Side-chain replacements in a nanobody designed against a bacterial esterase

The target is a putative esterase from Eubacteriales, possibly a single domain of it: MIHETTLRARYGETDQMGIIYHPNYYVYFEIGRTEFLREMGGMSYKDMEDAGIMLPIVETHCRYRIPARYDDCLIVKTGIKDMTVARISFSYQLVRAEDGEILAEGETVSAFTNKEGRPVNLKKFNPEIYDKLFSFKTKAV

The starting nanobody, numbered sequentially along the chain like the target: QVQLVESGGGLVQAEGSLRLSCLVSGDLEIFPPYGWYRQAPGKQREFVARIVSSTLNTYADSVRGRFTISKDNSKKTLYLQMGSLQPEDTAVYYCRLQQSGDYWGQGTQVTVSS

This is the structural model for those sequences.
């Protein structure tokens, strides 16, 4: 399952070279996965936290292909790449709407923890949430 | 590795119609933007139409209103419906798909006679 989130790159996100500063791509990815959970899962990050499930990031990756620029209309394509009882990974594709070019590709890996930050087996801790998220796992096309 | 195979080209009279197909084979993680390009004799390859997202298609000005791009995910097939064809549309038409690199088909010839 792939979710698409549209946003516009802002003036304040630029660096001294006049392009979007590279850490802001992770903000775009975060927007994409948050909206994925809200719209596909019917459950915000806040709802998961209220259920006692935290999702700290343990790994991030971004391959930068073409610079994004101020005022570009961006589409973040987000999917669940893989999931275990202990971790979930998302994949991202950042596309510029105006010319359809892929600007960046990324991945984030989160662990499942309780509110104290201790790892949990999500299938045991909350099987309903586990089964729901697992059902959205992206298959190779 | 991804492979693209175009079909549906041919000879058609002016004002006629054709539908081009592009069969996609191989594994994709997130379905990338894809499109059609064309190259007339002695000219550079030019953009024709593109599917950018589930809700956004874009067209070159020269074909807007005459051509329609679409896809069938179940058949892994991409389409270009070409209507109101003119001799200026004569070209080799290429399917393009972006992923880790650019993937291009071999091309299909479209010839529009006056």
């Amino acid at each position: 399952m792939i979710h698409e989130t549209t946003l516009r790159a802002r003036y304040g996100e630029t660096d001294q070279m006049g392009i979007i500063y590279h850490p802001n791509y992770y903000v775009y990815f975060e927007i994409g996965r948050t909206e994925f959970l809200r719209e596909m899962g019917g459950m915000s990050y806040k709802d998961m936290e209220d259920a006692g499930i935290m999702l700290p990031i343990v790994e991030t990756h971004c391959r930068y292909r073409i610079p994004a620029r101020y005022d570009d209309c961006l589409i973040v394509k987000t999917g669940i790449k893989d999931m275990t009882v202990a971790r979930i990974s998302f994949s991202y594709q950042l596309v510029r709407a105006e010319d359809g070019e892929i600007l960046a590709e990324g991945e984030t890996v989160s662990a499942f923890t309780n509110k104290e930050g201790r790892p949990v087996n999500l299938k045991k801790f909350n099987p309903e949430i586990y089964d729901k998220l697992f059902s959205f796992k992206t298959k190779a096309v | 590795q991804v492979q693209l195979v175009e079909s549906g080209g041919g000879l058609v009279q002016a004002e006629g119609s054709l539908r081009l197909s592009c069969l996609v084979s191989g594994d994709l993680e997130i379905f990338p933007p894809y499109g059609w390009y064309r190259q007339a004799p002695g000219k550079q390859r030019e953009f024709v139409a593109r599917i950018v997202s589930s809700t956004l298609n874009t067209y070159a000005d020269s074909v807007r209103g005459r051509f329609t791009i679409s896809k069938d995910n179940s058949k892994k097939t991409l389409y270009l419906q070409m209507g109101s064809l003119q001799p200026e549309d004569t070209a080799v038409y290429y399917c393009r798909l972006q992923q880790s690199g650019d993937y291009w088909g071999q091309g299909t010839q479209v010839t529009v006679s006056s």

All structures and changes in binding described here come from prediction, not from experiment.

The first variant changes the binder's E to S at position 29 and P to N at position 33, both in CDR1, and is expected to be a much stronger binder. Position 29 only grazes the target before and after. P33 lay against the target's V95, G100 and I102, whereas N33 keeps only I102. Nearby, the binder's L28 loses its hold on the target's V141, I30 trades I2 for T138, and F31 gains packing on I2 and K77. Removing a rigid proline may let the loop settle differently, though neither replacement is tested alone. Both are carried forward.

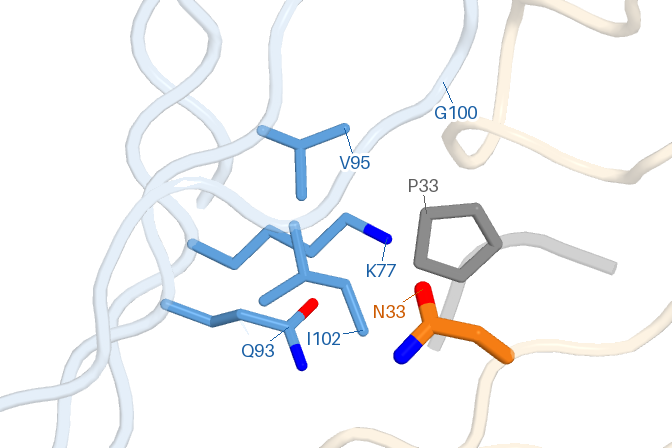
P to N at position 33, with the old side chain gray, the new one orange and the target's K77, Q93, V95, G100 and I102 blue. These views use one predicted model apiece and draw its polar contacts as dashes; the text follows the consensus of the predictions, so the two can differ.

With F to V at position 31 and N to G at position 33, the design is far less likely to bind, by the model, and has no reliable pose. F31 had packed on the target's I2, K77, T78, S91, Y92 and Q93, with a backbone hydrogen bond to Q93. Valine is probably too small to span that surface, and glycine has no side chain to offer the target's I102.

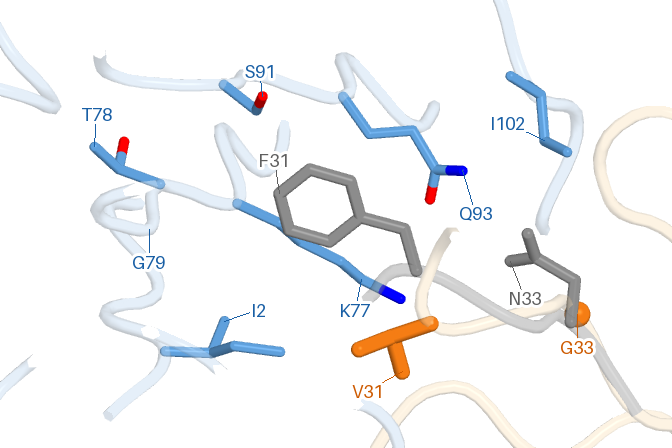
F to V at position 31 and N to G at 33, laid onto the earlier pose beside the target's I2, K77, S91, Q93 and I102.

Next come L to I at position 28 and, in CDR2, S to Y at position 53. The modelled interface deteriorates sharply, leaving no dependable placement. L28 only brushed the target's A140 and V141, and S53 its E4, I75 and K77. Light contact need not mean spare room, and a tyrosine ring may not fit where serine sat.

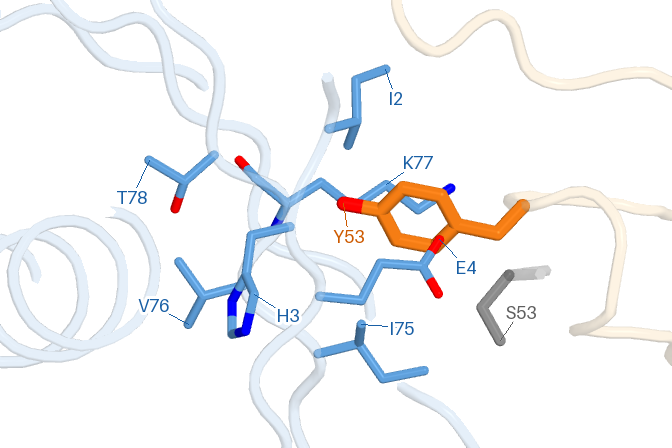
S to Y at position 53, laid onto the earlier pose near the target's E4, I75 and K77.

A variant with I to F at position 30 and S to V at position 53 is expected to be a much weaker binder. F30 keeps the packing on the target's S91 and T138 and adds K81, V53 presses on E4 and I75, and the binder's N33 gains a hydrogen bond to K77. These added contacts do not explain the loss, although the extra bulk could strain the fit.

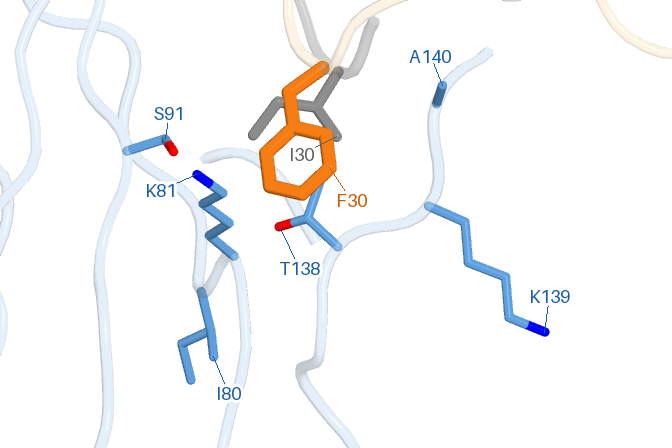
I to F at position 30, with the target's K81, S91 and T138.

Replacing S with D at position 29 and F with H at position 31 makes binding much less likely, by the model, and no pose is convincing. S29 had hardly any contact to lose. Histidine keeps a ring at 31, but a smaller, more polar one, which may pack poorly on the target's I2 and the hydrocarbon stem of K77.

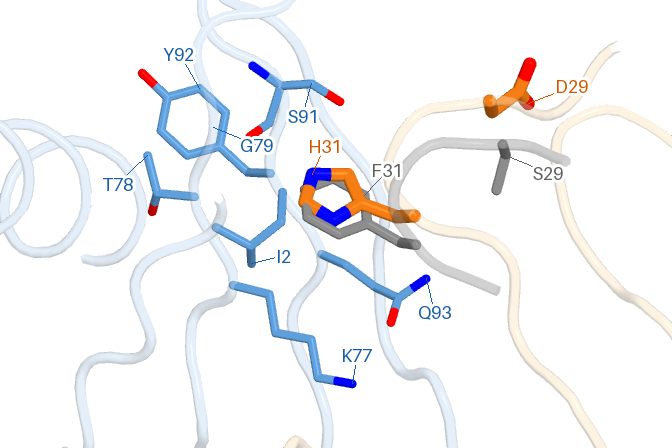
F to H at position 31, accompanied by S to D at 29, with the target's I2, K77, S91, Y92 and Q93.

After S to I at position 29 and R to H at position 50, the modelled interface deteriorates greatly. Position 29 still just skims the target's A140. In CDR2, R50 had hydrogen-bonded to the backbone of the target's D99 and packed on G100, while the shorter histidine loses the bond and scarcely reaches G100. The binder's V52 gains contact with A97, but arginine's reach and charge seem better suited to this acidic target loop.

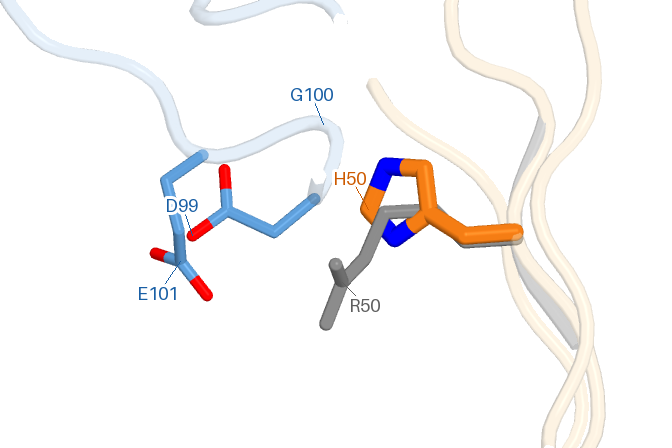
R to H at position 50, beside the target's D99, G100 and E101.

The combination of N to T at position 33 and S to E at position 100 is expected to be a weaker binder. N33 rested on the target's I102, whereas threonine, branched close to the backbone, only brushes I102 and Q93. Position 100, in CDR3, makes no lasting contact either way, though the new charge might be repelled by the target's acidic residues.

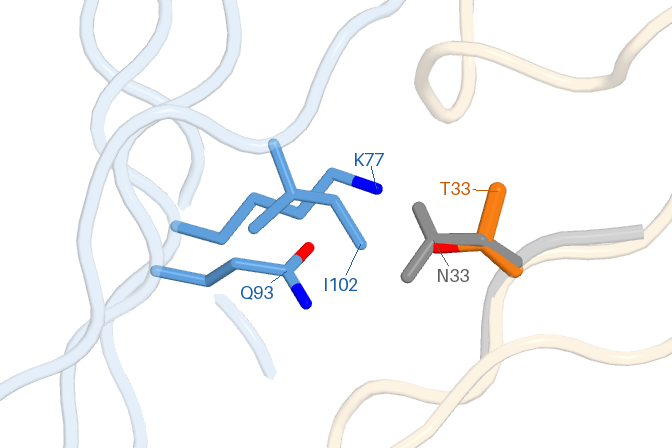
N to T at position 33, with the target's K77, Q93 and I102.

With P to A at position 32 and L to I at position 56, the modelled interface deteriorates. Alanine gives up proline's faint contact with the target's V141, and the binder's Y34 loses its hydrogen bond to that residue's backbone. In CDR2, isoleucine only grazes the target's I75 and A97, where leucine packed on A97. New packing by the binder's I30 on I2 and V52 on A97 evidently does not compensate.

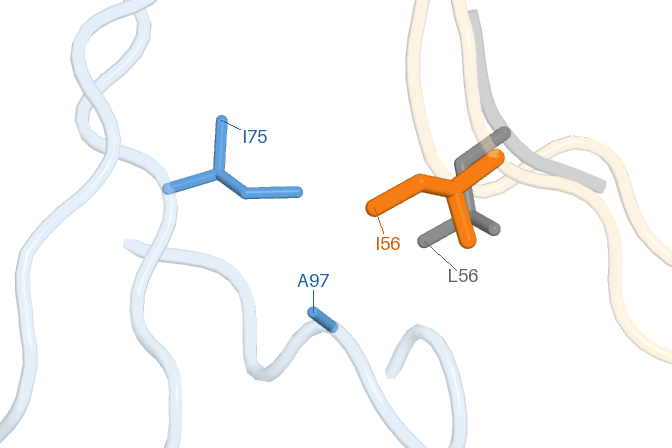
L to I at position 56, with the target's I75 and A97.

Another variant pairs L to R at position 28 with S to D at position 53. By the model it is far less likely to bind, and its placement is uncertain. Arginine brings charge beside the target's nonpolar A140 and V141, while aspartate would sit near the like-charged E4. Either could be responsible.

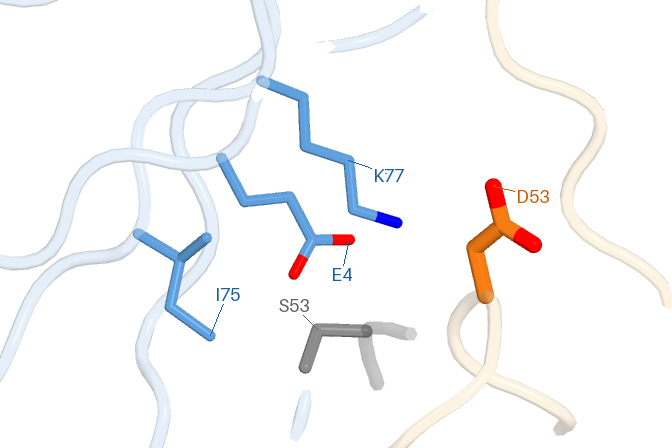
S to D at position 53, near the target's E4, I75 and K77.

Changing I to L at position 30 and N to Q at position 33 gives what is expected to be a stronger binder. L30 stays on the target's T138 and exchanges S91 for K81. Glutamine, one carbon longer than asparagine, keeps the packing on I102 and reaches the backbone of the target's G100 with a hydrogen bond. That bond is a plausible contributor, but the two effects cannot be separated. This becomes the best design so far.

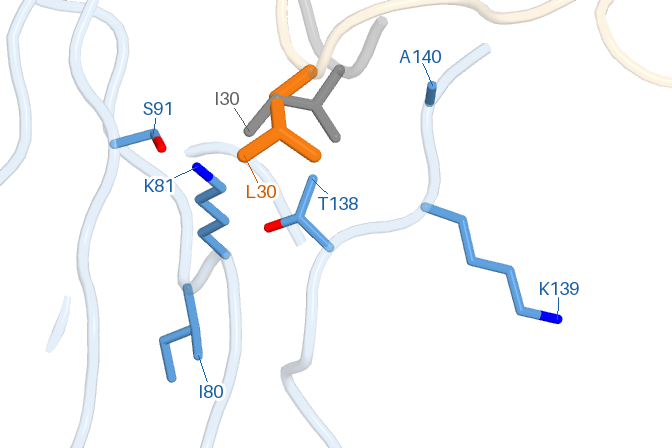
I to L at position 30, with the target's K81, S91 and T138.

When F goes to N at position 31 and Q to Y at position 99, the modelled interface deteriorates severely and no trustworthy pose remains. A small amide is unlikely to replace the phenyl ring's broad packing. In CDR3, Q99 had bonded to the target's R65 through its backbone, so tyrosine's part in the loss is unclear.

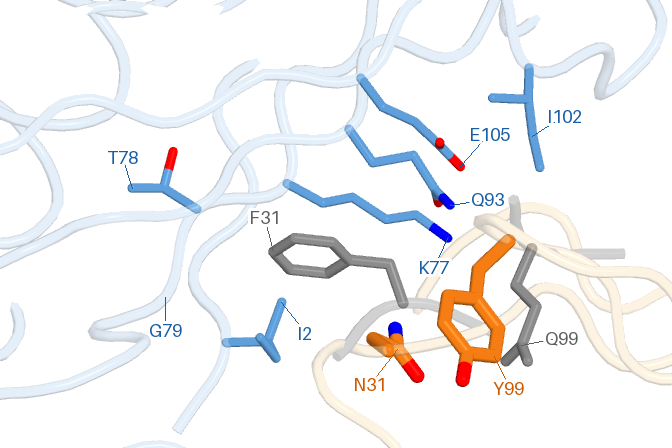
F to N at position 31, accompanied by Q to Y at 99, with the target's I2, K77, T78 and Q93.

A design carrying L to Q at position 30 and F to P at position 31 is expected to be a far weaker binder, again without a settled pose. Glutamine puts a polar group where leucine packed on the target's K81 and T138. Proline removes the aromatic ring and constrains a backbone that had bonded to the target's Q93.

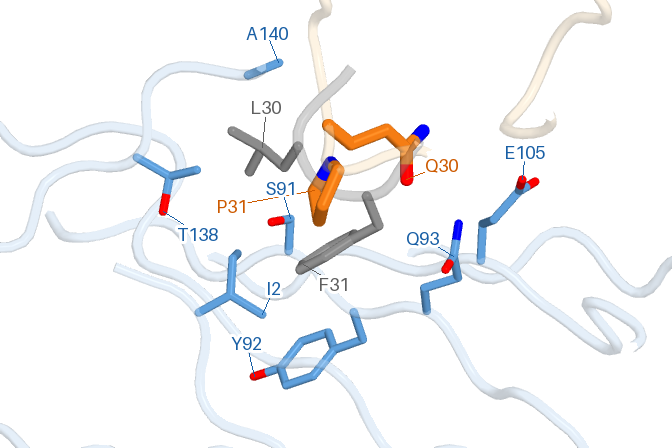
F to P at position 31 and L to Q at 30, with the target's I2, S91, Q93 and T138.

With S to E at position 29 and T to L at position 58, the design is more likely to bind, by the model. The restored E29 touches the target's A140 as lightly as serine did. In CDR2, T58 barely met the target's A97, whereas the longer leucine packs on D99, in the loop already held by the binder's R50. This contact is the likelier source of the gain, though it is not isolated. Both replacements are kept in the best design so far.

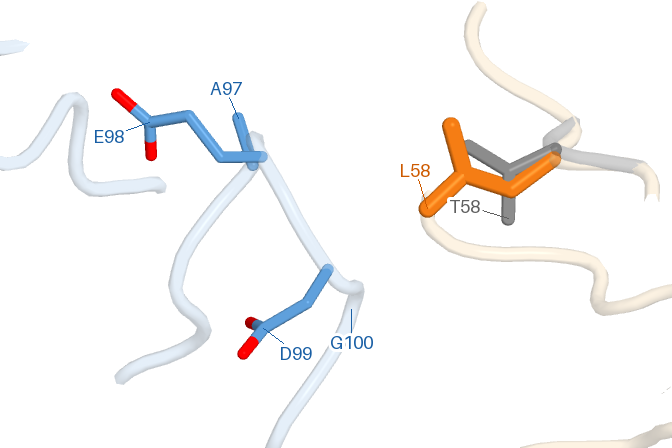
T to L at position 58, beside the target's A97, E98, D99 and G100.

F to H at position 31, now with S to E at position 53, makes the modelled interface deteriorate drastically, with no credible pose. Histidine again takes the place of the well-packed phenyl ring, and glutamate would bring both bulk and negative charge toward the target's E4.

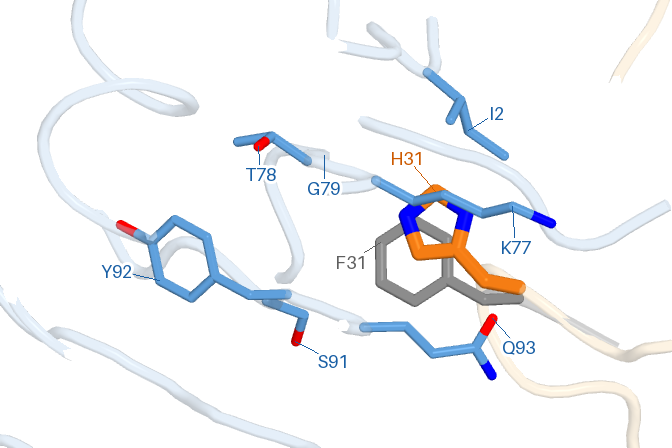
F to H at position 31, laid onto the earlier pose among the target's I2, K77, S91, Y92 and Q93.

Combining F to N at position 31 with Q to E at position 99 yields a variant expected to be a much weaker binder. Both positions keep their backbone hydrogen bonds, to the target's Q93 and R65 respectively. N31 still packs on K77 and Q93 but loses I2, T78, S91 and Y92, which suggests that the ring's coverage matters beyond the backbone bond.

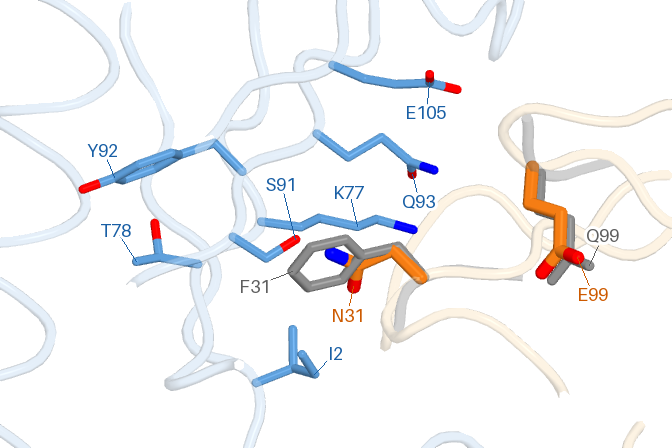
F to N at position 31, accompanied by Q to E at 99, with the target's I2, K77, S91, Y92 and Q93.

E to I at position 29 together with Q to H at position 33 leaves the design less likely to bind, by the model. I29 loses the slight contact with the target's A140, while H33 retains glutamine's bond to G100 and packing on I102. So small a change in contacts does not account for the result.

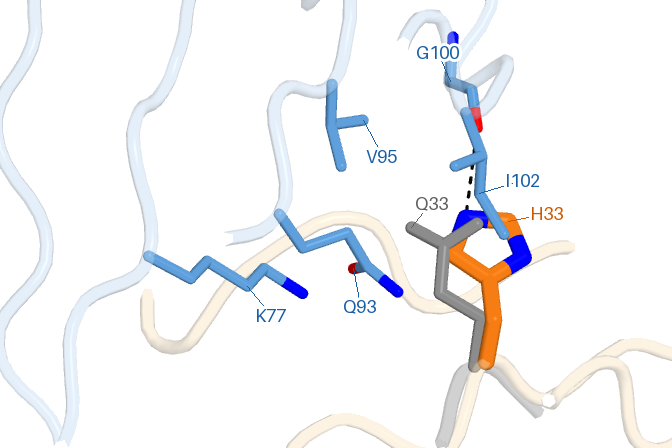
Q to H at position 33, with the target's K77, Q93, G100 and I102.

With E to W at position 29 and S to W at position 53, the modelled interface deteriorates steeply and the pose becomes unreliable. Both original residues only brushed the target. Every larger residue tried at 53 has accompanied a large predicted loss, so crowding against the target's E4, I75 and K77 is a reasonable inference.

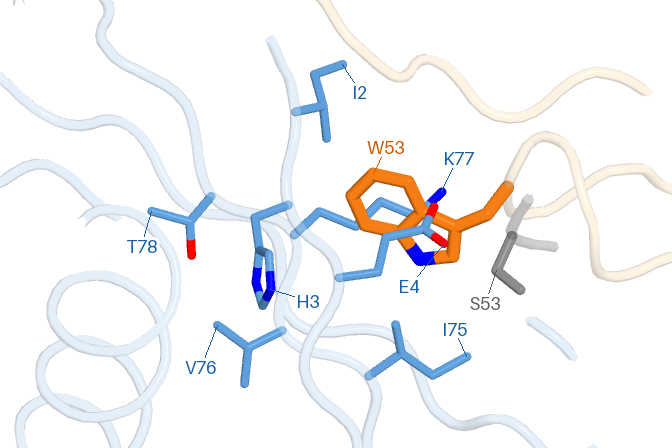
S to W at position 53, laid onto the earlier pose near the target's E4, I75 and K77.

The best design overall differs from the start by I to L at position 30, P to Q at 33 and T to L at 58. It is expected to be a much stronger binder than the starting nanobody, and its interface is modelled with confidence.

Its sequence is: QVQLVESGGGLVQAEGSLRLSCLVSGDLELFPQYGWYRQAPGKQREFVARIVSSTLNLYADSVRGRFTISKDNSKKTLYLQMGSLQPEDTAVYYCRLQQSGDYWGQGTQVTVSS

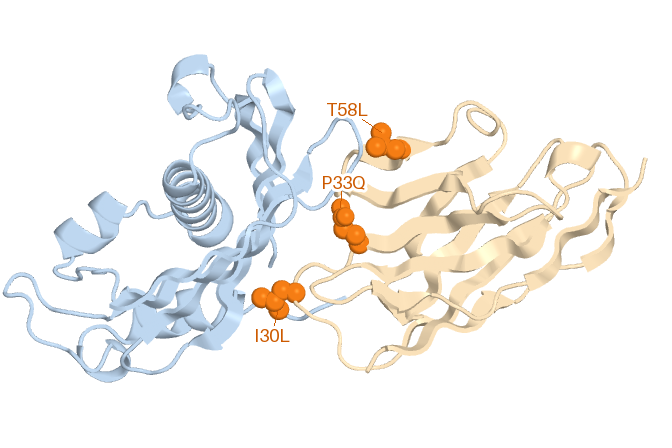
The final complex, with the target pale blue, the binder pale orange and the side chains that differ from the start as orange spheres.

For this target, the predictions favor phenylalanine at binder position 31, spread across the target's I2, K77, T78 and S91 to Q93. Beside it they favor leucine at 30, against the target's K81 and T138, and glutamine at 33, bonding to G100 while packing on I102. The target's loop from A97 to G100 appears to suit a long hydrogen-bond donor, arginine, at 50 and leucines at 56 and 58. The binder's Y34, V52, S54 and Q99 complete the modelled interface with hydrogen bonds to the target's V141, K77, E4 and R65 respectively. Since all replacements came in pairs, these preferences are inferences, but the predictions argue most consistently against smaller or more polar residues at 31 and anything larger than serine at 53.